User: The target is S-adenosylmethionine decarboxylase from Methanocella, possibly a single domain of it.

Target sequence: MNNRFAPGEEIWGLEASLDIHGCNGKIDNADAVKIYVAELCELIKMKRYGPCLVERFGAPGTDLEGLSMFQFIETSCISGHFSPSTKSAYINVFSCADYDPEVVRKFTEKYFGAHDTKMLVNPRK

Starting minibinder: NSPEEKAAGRRLMQQHDREAMAVHLRIMGLFQAATTAAEINATYDQAARELGAVKEKYLRKVKSDENKRVVRIEFEGHMGFFEQIRAQKLRQL

Computed backbone of the complex, before any changes:
């Protein structure tokens, strides 16, 4: 789709997986999650493709309870799960279009007021 | 805003999401049936009208600027989907 790759490079795309802790209450607000995704997409120049789906899952009273999010983007998808009881968020940004994972991490930490982020960046071949 | 007002806003946003998705899925079916440029363009115009009507309905019902922003964001997302489908089907004629 895009040609983020230089000639001779063998990566097809990039996935950034973020484990984020110390989050504020926006992780429990479906509309705030939708705004996060829209602003992230504008920041990394990914066109949104369809609505942002946000639904509550997980057994009530457990640390698995919270919002799950999925957003098609023109070049792949963004997904995540948000745990209010642990104040944590788990977000994947998967795209064959070029983006800077550090921009994603910094924006995400700022938006959710989080700290203690673990990020794994996985080139896809 | 009071707890009651916040709960009412959340219910309206859930109603908006369900209504917009129902329109989206029906329009997808119409695109699958469209085989001519005229049908494809007419289906796109129908998507804009019906999703636009959902947008305007909920812009009148919701109170907060945050919720109004989400209604507009979701409309743009839905139309982005149909812009792409329209372009792909026209290229395949």
């Amino acid at each position: 789709m895009n040609n983020r790759f230089a000639p001779g490079e063998e990566i097809w795309g990039l996935e950034a997986s973020l484990d984020i802790h110390g989050c504020n209450g926006k992780i429990d607000n479906a509309d705030a999650v939708k705004i996060y995704v829209a602003e992230l997409c504008e920041l990394i120049k990914m066109k949104r493709y369809g609505p942002c789906l946000v639904e509550r899952f997980g057994a009530p009273g457990t640390d698995l309870e919270g919002l799950s999010m999925f957003q098609f983007i023109e070049t792949s998808c963004i997904s995540g799960h948000f745990s209010p009881s642990t104040k944590s968020a788990y977000i994947n940004v998967f795209s064959c279009a070029d983006y800077d994972p550090e921009v994603v991490r910094k924006f995400t930490e700022k938006y959710f007021g989080a700290h203690d982020t673990k990020m794994l960046v996985n080139p896809r071949k | 805003n009071s707890p009651e007002e916040k709960a009412a806003g959340r219910r309206l946003m859930q109603q908006h999401d369900r209504e917009a998705m129902a329109v989206h899925l029906r329009i997808m079916g119409l695109f699958q049936a469209a085989t001519t440029a005229a049908e494809i363009n007419a289906t796109y115009d129908q998507a804009a009208r019906e999703l636009g009507a959902v947008k305007e309905k909920y812009l009148r019902k919701v109170k907060s600027d945050e919720n109004k922003r989400v209604v507009r964001i979701e409309f743009e997302g839905h139309m982005g989907f149909f812009e792409q489908i329209r372009a792909q089907k026209l290229r395949q004629l």

All structures and binding effects here are computed predictions, not laboratory measurements.

What does R69P do? The binder's R69, in helix 3, rests against target E39 and forms a salt bridge with it.

Reply: Predicted affinity decreases, so the starting design remains the running best. The variant has no reliable placement on the target. Proline cannot keep the salt bridge and lacks the backbone NH that a helix uses for hydrogen bonding, so it probably disturbs helix 3 as well.

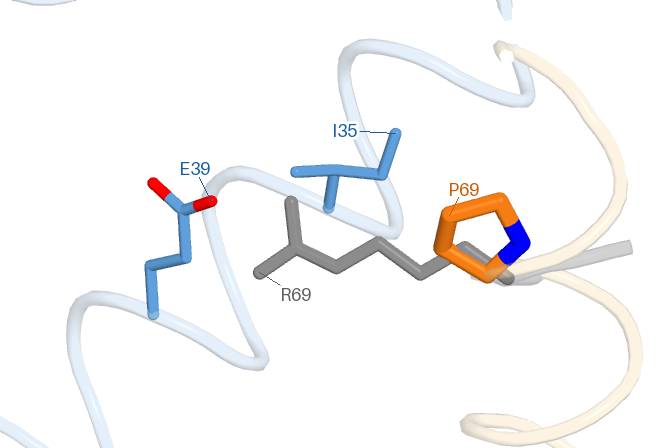
R69P beside target I35 and E39, with the old side chain in gray, the new one in orange and target residues in blue. In every panel, a dashed line is a polar contact in that particular model; a bond that most other predictions lack is treated as absent in the text.

User: What about I73V with H78N? Binder I73 touches target I35 and A38 and hydrogen-bonds through its backbone to target R48, while binder H78 lies against target P51.

Reply: The predicted loss is large, and neither edit is kept. How this design would dock is uncertain. Both replacements are smaller and may leave gaps over nonpolar target surface, though their effects cannot be separated.

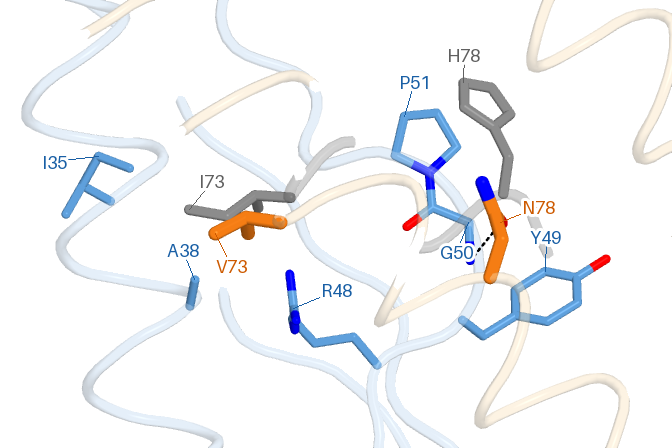
I73V and H78N with target I35, A38, R48 and P51.

User: And I73M alone, replacing the isoleucine that sits on target I35 and A38?

Reply: Predicted affinity falls steeply, so I73 stays. No dependable complex emerges. Methionine is also hydrophobic, but it is longer, unbranched and more flexible, which suggests that this patch needs isoleucine's particular shape.

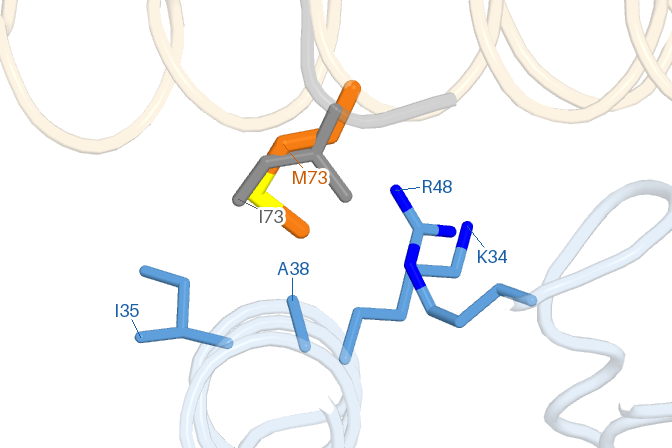
I73M near target K34, I35, A38 and R48.

User: Suppose I73M comes with A38E. The binder's own A38, in helix 2, has no consistent target contact, unlike I73 on the target's nonpolar patch.

Reply: Predicted binding is greatly reduced, and the pair is discarded. The binder's position is again unresolved. Since I73M causes a large predicted loss alone, this says little about A38E except that it offers no rescue.

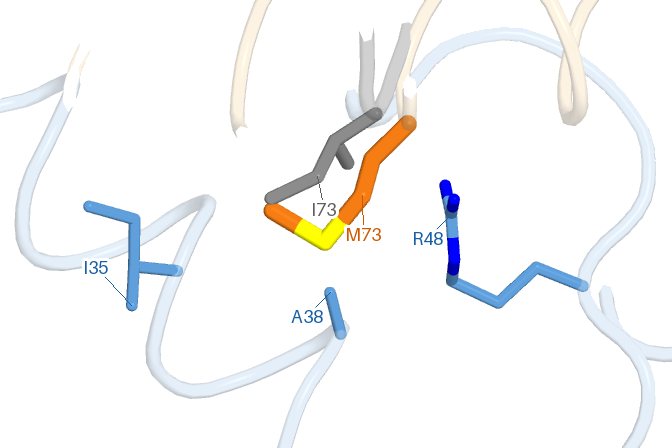
I73M with target I35, A38 and R48.

User: How do E76R and E83F fare? Binder E76 forms a salt bridge with target R48, and binder E83 with target K47.

Reply: They bring a predicted loss, leaving the start as the running best. The new contacts cannot be read reliably. Both edits remove acids facing basic target residues, and arginine adds a like charge, so poorer charge matching is a plausible cause.

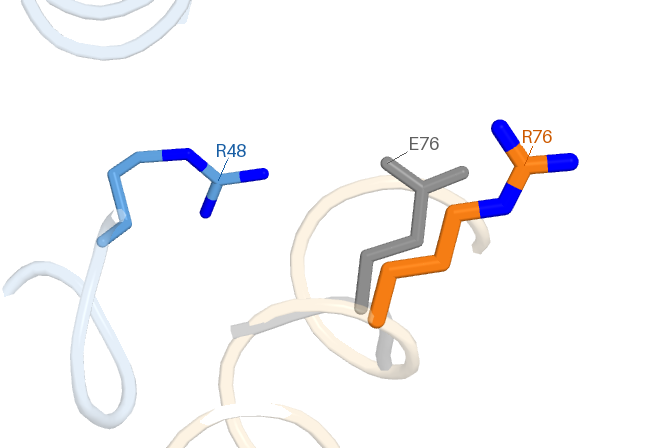
E76R near target R48, with the variant laid onto the earlier design's pose.

User: What happens with H24E and F81I? Binder H24, in helix 1, only grazes target P51, while binder F81 covers target Y49 and G50.

Reply: Predicted affinity decreases sharply, and both edits are dropped. There is no trustworthy bound arrangement. Isoleucine branches close to the backbone and may fit this target loop poorly, but the new charge near target P51 could also be responsible.

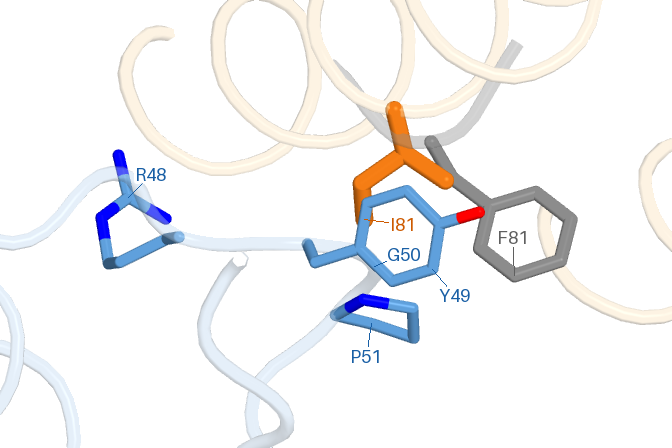
F81I overlaid on the earlier design's pose, beside target R48, Y49, G50 and P51.

User: And S2T with G80N? Binder S2 is in a loop with no stable target contact, and binder G80, in helix 3, just brushes target R48 and Y49.

Reply: Predicted affinity rises substantially, and this design becomes the running best. Binder N80 lies against target K47 and Y49 and hydrogen-bonds to the backbone of target R48. Asparagine seems to fill space that glycine leaves empty while giving the loop's backbone a polar partner. Binder T2 still has no lasting contact, so G80N is the likelier contributor, although the pair does not isolate it.

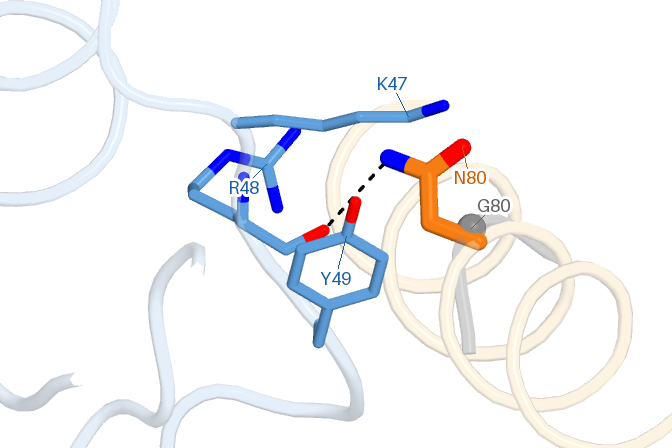
G80N with target K47, R48 and Y49.

User: From there, what do E74S and Q84L do? Binder E74 forms a salt bridge with target K34, touches target P51 and hydrogen-bonds to the backbone of target C52. Binder Q84 rests on target Y49.

Reply: The result is a large predicted loss, so E74 and Q84 stay. The variant cannot be placed with confidence. Serine is uncharged and probably too short to reach glutamate's partners, and leucine may add to the cost.

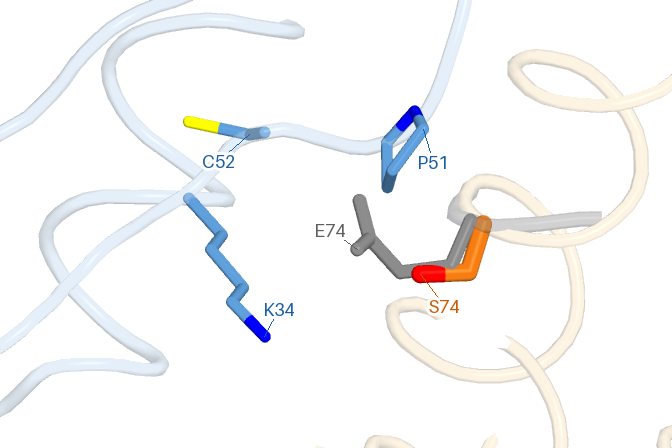
E74S superimposed on the earlier design's pose, with target K34, P51 and C52.

User: What about F81L alone, where the binder's ring meets target Y49 and G50?

Reply: Predicted binding is improved, and L81 joins T2 and N80 in the running best. Leucine touches the same target residues, so an aromatic ring appears unnecessary, and the smaller side chain may settle more easily beside binder N80. Elsewhere, binder D17 comes close to the like-charged target D31. The contacts alone do not explain the gain.

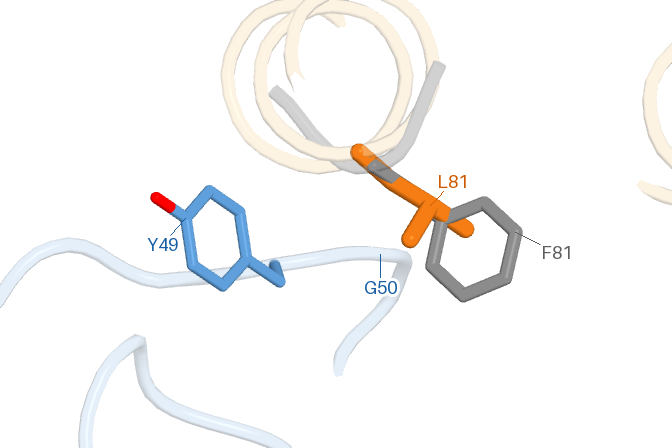
F81L against target Y49 and G50.

User: How about M13N with L81I? Binder M13, in helix 1, leans on target D31, and binder L81 on target Y49 and G50.

Reply: Predicted affinity falls a long way, and the running best stands. Binder N13 hydrogen-bonds to target D31, while binder I81 keeps target G50 but loses Y49. The salt bridge from binder E74 to target K34 disappears, as does binder D17's approach to target D31. Leucine's branching may suit the loop better than isoleucine's, but either edit could drive the loss.

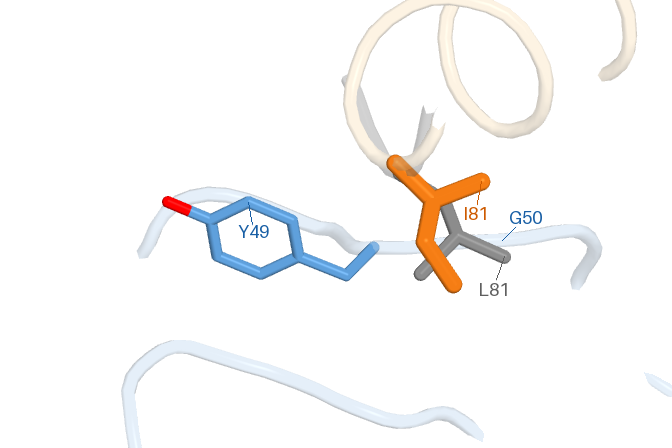
L81I beside target Y49 and G50.

User: What follows from E66Q and N80G? Binder E66 touches target I35, and binder N80 engages target K47, Y49 and the R48 backbone.

Reply: Predicted binding is reduced, so neither edit carries forward. Binder Q66 still touches target I35, but binder G80 only skims the loop. Binder D17 also moves away from target D31. Losing asparagine's packing and hydrogen bond is the likely cause, consistent with the earlier predicted gain, though E66Q may contribute.

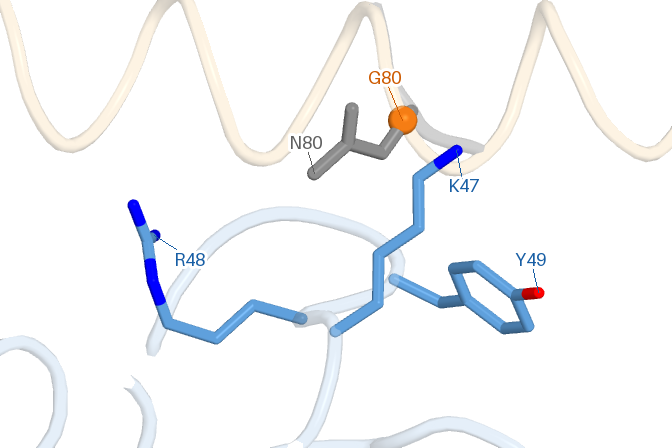
N80G near target K47, R48 and Y49.

User: And V70K with G77E? Binder V70 sits against target D31 and I35, and binder G77 shares a backbone-to-backbone hydrogen bond with target G50.

Reply: A large predicted loss results, and both are set aside. No clear docking arrangement appears. Glycine probably lets helix 3 approach the target loop closely, leaving little room for glutamate, while lysine puts a long, charged chain where a compact nonpolar one fits. Either could disrupt the interface.

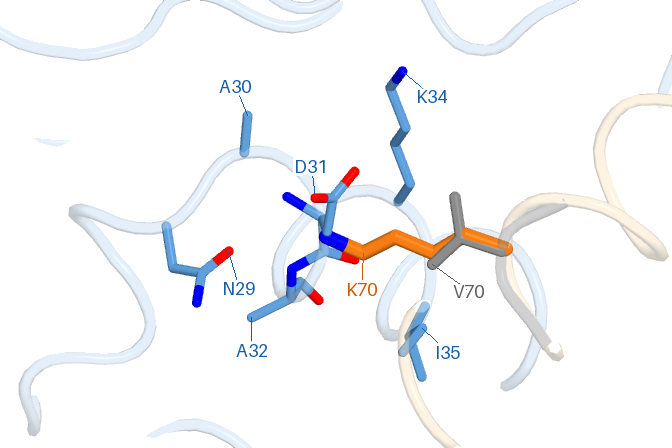
V70K laid onto the earlier design's pose, with target residues including D31, K34 and I35.

User: What do E74M and L81K give? Binder E74 links to target K34, P51 and the C52 backbone, while binder L81 covers target Y49 and G50.

Reply: Predicted affinity decreases greatly, leaving the running best as it is. The bound geometry is too uncertain to describe. Methionine cannot reproduce glutamate's salt bridge, and lysine brings charge to a spot that accepts leucine or phenylalanine, so both edits are plausible causes.

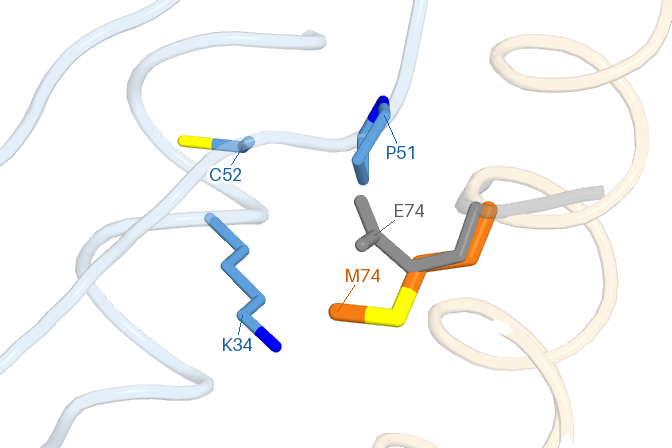
E74M on the earlier design's pose, beside target K34, P51 and C52.

User: What about M13K alone? The binder's methionine lies against the acidic target D31.

Reply: Predicted binding is strongly reduced, so M13 is retained. Binder K13 touches target D31 and forms a salt bridge with it, and binder D17 is no longer near that acid. However, binder E74 loses both its salt bridge to target K34 and its hydrogen bond to the target's C52 backbone. The new charge pair may shift the binder at the expense of more valuable interactions.

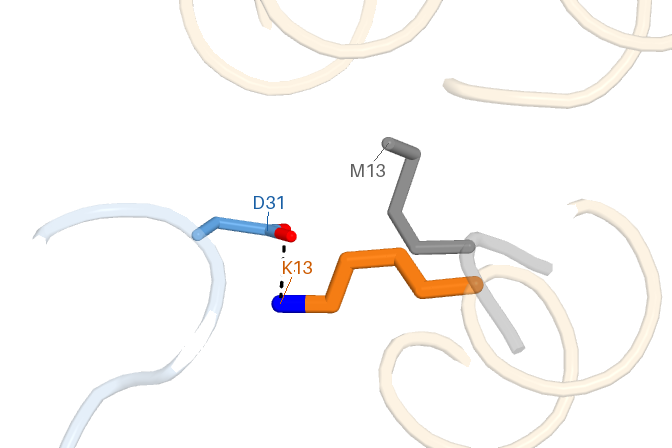
M13K with target D31.

User: And M13H with V70K? Both original binder residues touch target D31, and V70 also meets target I35.

Reply: Predicted affinity falls sharply, and neither edit is adopted. The prediction does not settle on a convincing complex. Both designs containing V70K fare badly, but so do the others that replace M13. Lost nonpolar packing at either position could account for it.

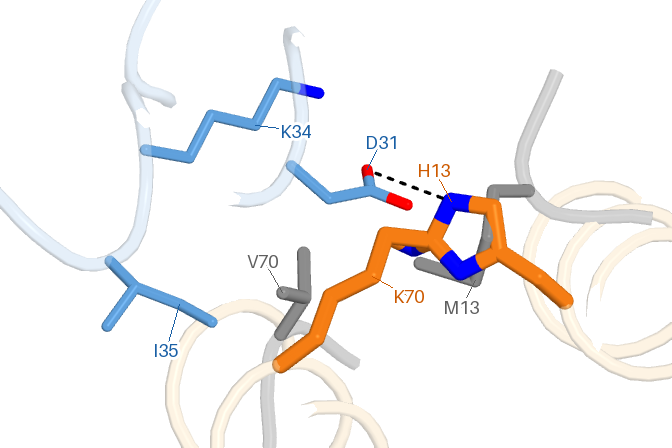
V70K and M13H near target D31, K34 and I35.

User: How do G77D and N80S turn out? Binder G77 hydrogen-bonds to the backbone of target G50, and binder N80 to that of target R48 while touching K47 and Y49.

Reply: They produce a large predicted loss and are not kept. Binder D77 forms a salt bridge with target R48 and presses on G50 and P51, but the backbone hydrogen bond is gone, and binder S80 has no persistent contact. Binder I73 also loses target I35 and its bond to R48, and binder E74 loses target P51. Aspartate may wedge the helix out of position, while serine may be too short to replace asparagine.

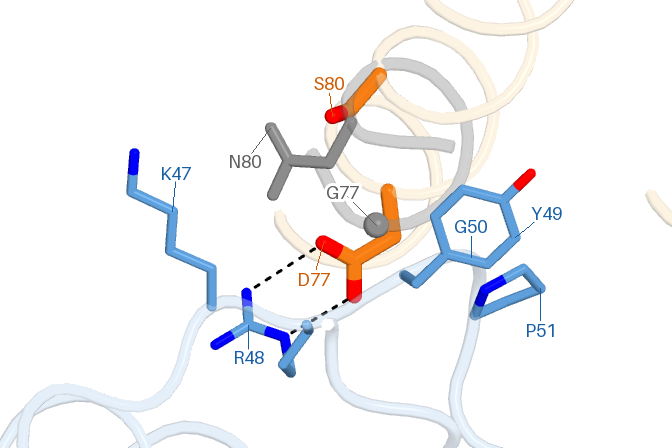
G77D and N80S along target K47, R48, Y49, G50 and P51.

User: What about H78V and N80W? Binder H78 rests on target P51, and binder N80 on the target loop from K47 to Y49.

Reply: Predicted binding is much reduced, so H78 and N80 remain. The variant has no well-defined position on the target. Tryptophan may be too bulky for asparagine's place, and valine may not reach the target proline, but their shares are unknown.

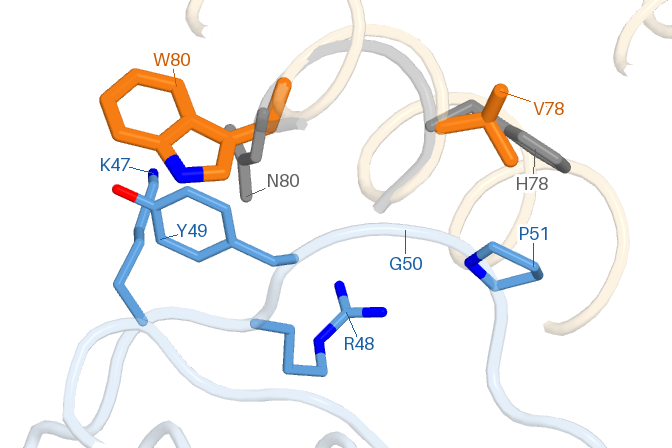
N80W and H78V with the target residues from K47 to P51.

User: What does T43V do? Binder T43, in helix 2, makes no regular contact with the target.

Reply: Predicted binding is essentially unchanged, and the running best keeps T43. Valine makes no regular contact either, so a similarly sized replacement outside the interface probably matters little.

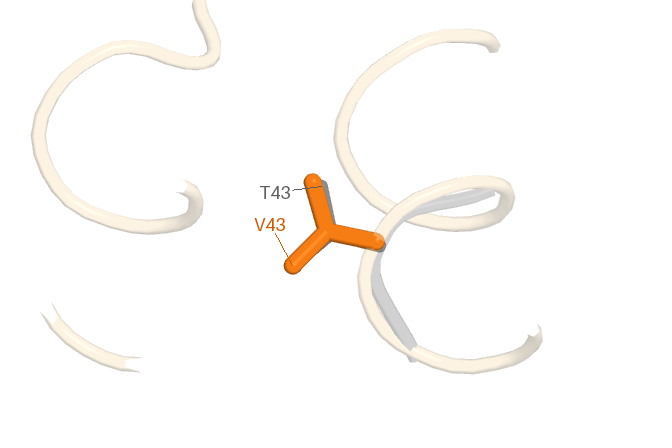
T43V, with no target residue near enough to be drawn.

User: And S64T with N67Q? Binder S64 is in a loop and has no steady target partner, while binder N67, in helix 3, lightly touches target D31.

Reply: Predicted affinity increases, and both edits enter the running best. Binder T64 still lacks a partner, and binder Q67 only grazes target D31. Nearby, binder E66 gains a hydrogen bond to target N29 and lies against target D31 despite their like charges, while binder D17 moves away from that acid. The benefit may be indirect, through a small adjustment at the start of helix 3, and cannot be assigned to either edit.

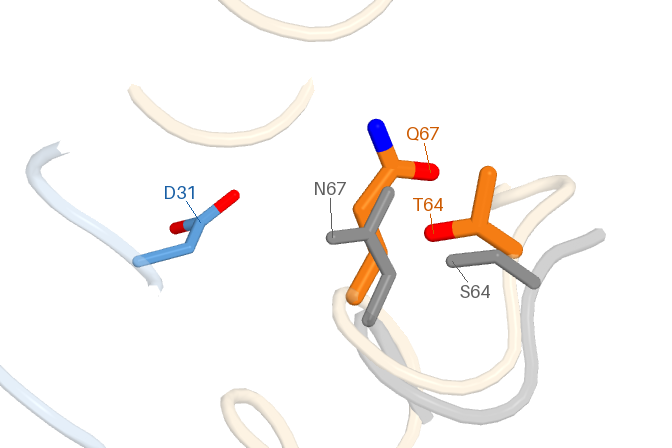
N67Q and S64T with target D31.

User: Which design is best overall?

Reply: It carries S2T, S64T, N67Q, G80N and F81L, with a confidently modelled interface and a large predicted gain over the start.

Its sequence is: NTPEEKAAGRRLMQQHDREAMAVHLRIMGLFQAATTAAEINATYDQAARELGAVKEKYLRKVKTDEQKRVVRIEFEGHMNLFEQIRAQKLRQL

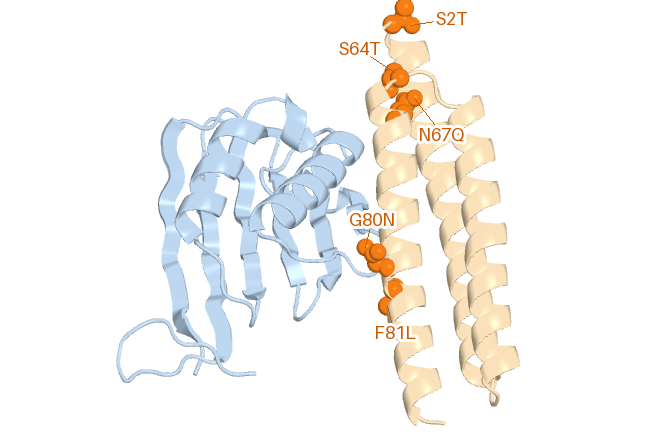
The whole final complex, with the target in pale blue, the binder in pale orange and side chains that differ from the start as orange spheres.

User: What does this target want from a binder?

Reply: The predictions favor a helix lying across the target's helical face around I35 and its loop from K47 to C52. On the binder, compact, branched V70 and I73 cover the nonpolar patch at target I35 and A38. Along the loop, they favor glycine at binder position 77 for a close backbone approach, asparagine at 80 for packing and a hydrogen bond, and leucine over phenylalanine at 81. Binder H78 and Q84 add contact with target P51 and Y49, respectively.

Complementary charges surround this core. Binder E74 and D17 pair with target K34, binder R69 with target E39, and binder E76 with target R48. Binder E74 also holds the target's C52 backbone, binder E66 reaches target N29, and methionine is the preferred residue among those tried at binder position 13.

The predictions argue against proline at binder position 69, methionine at 73 and lysine at 13. Paired edits also suggest, less directly, avoiding lysine at 70, acids at 77, isoleucine or lysine at 81, and replacement of E74 or N80. Above all, they favor preserving close packing and backbone hydrogen bonds over adding a salt bridge that disturbs them.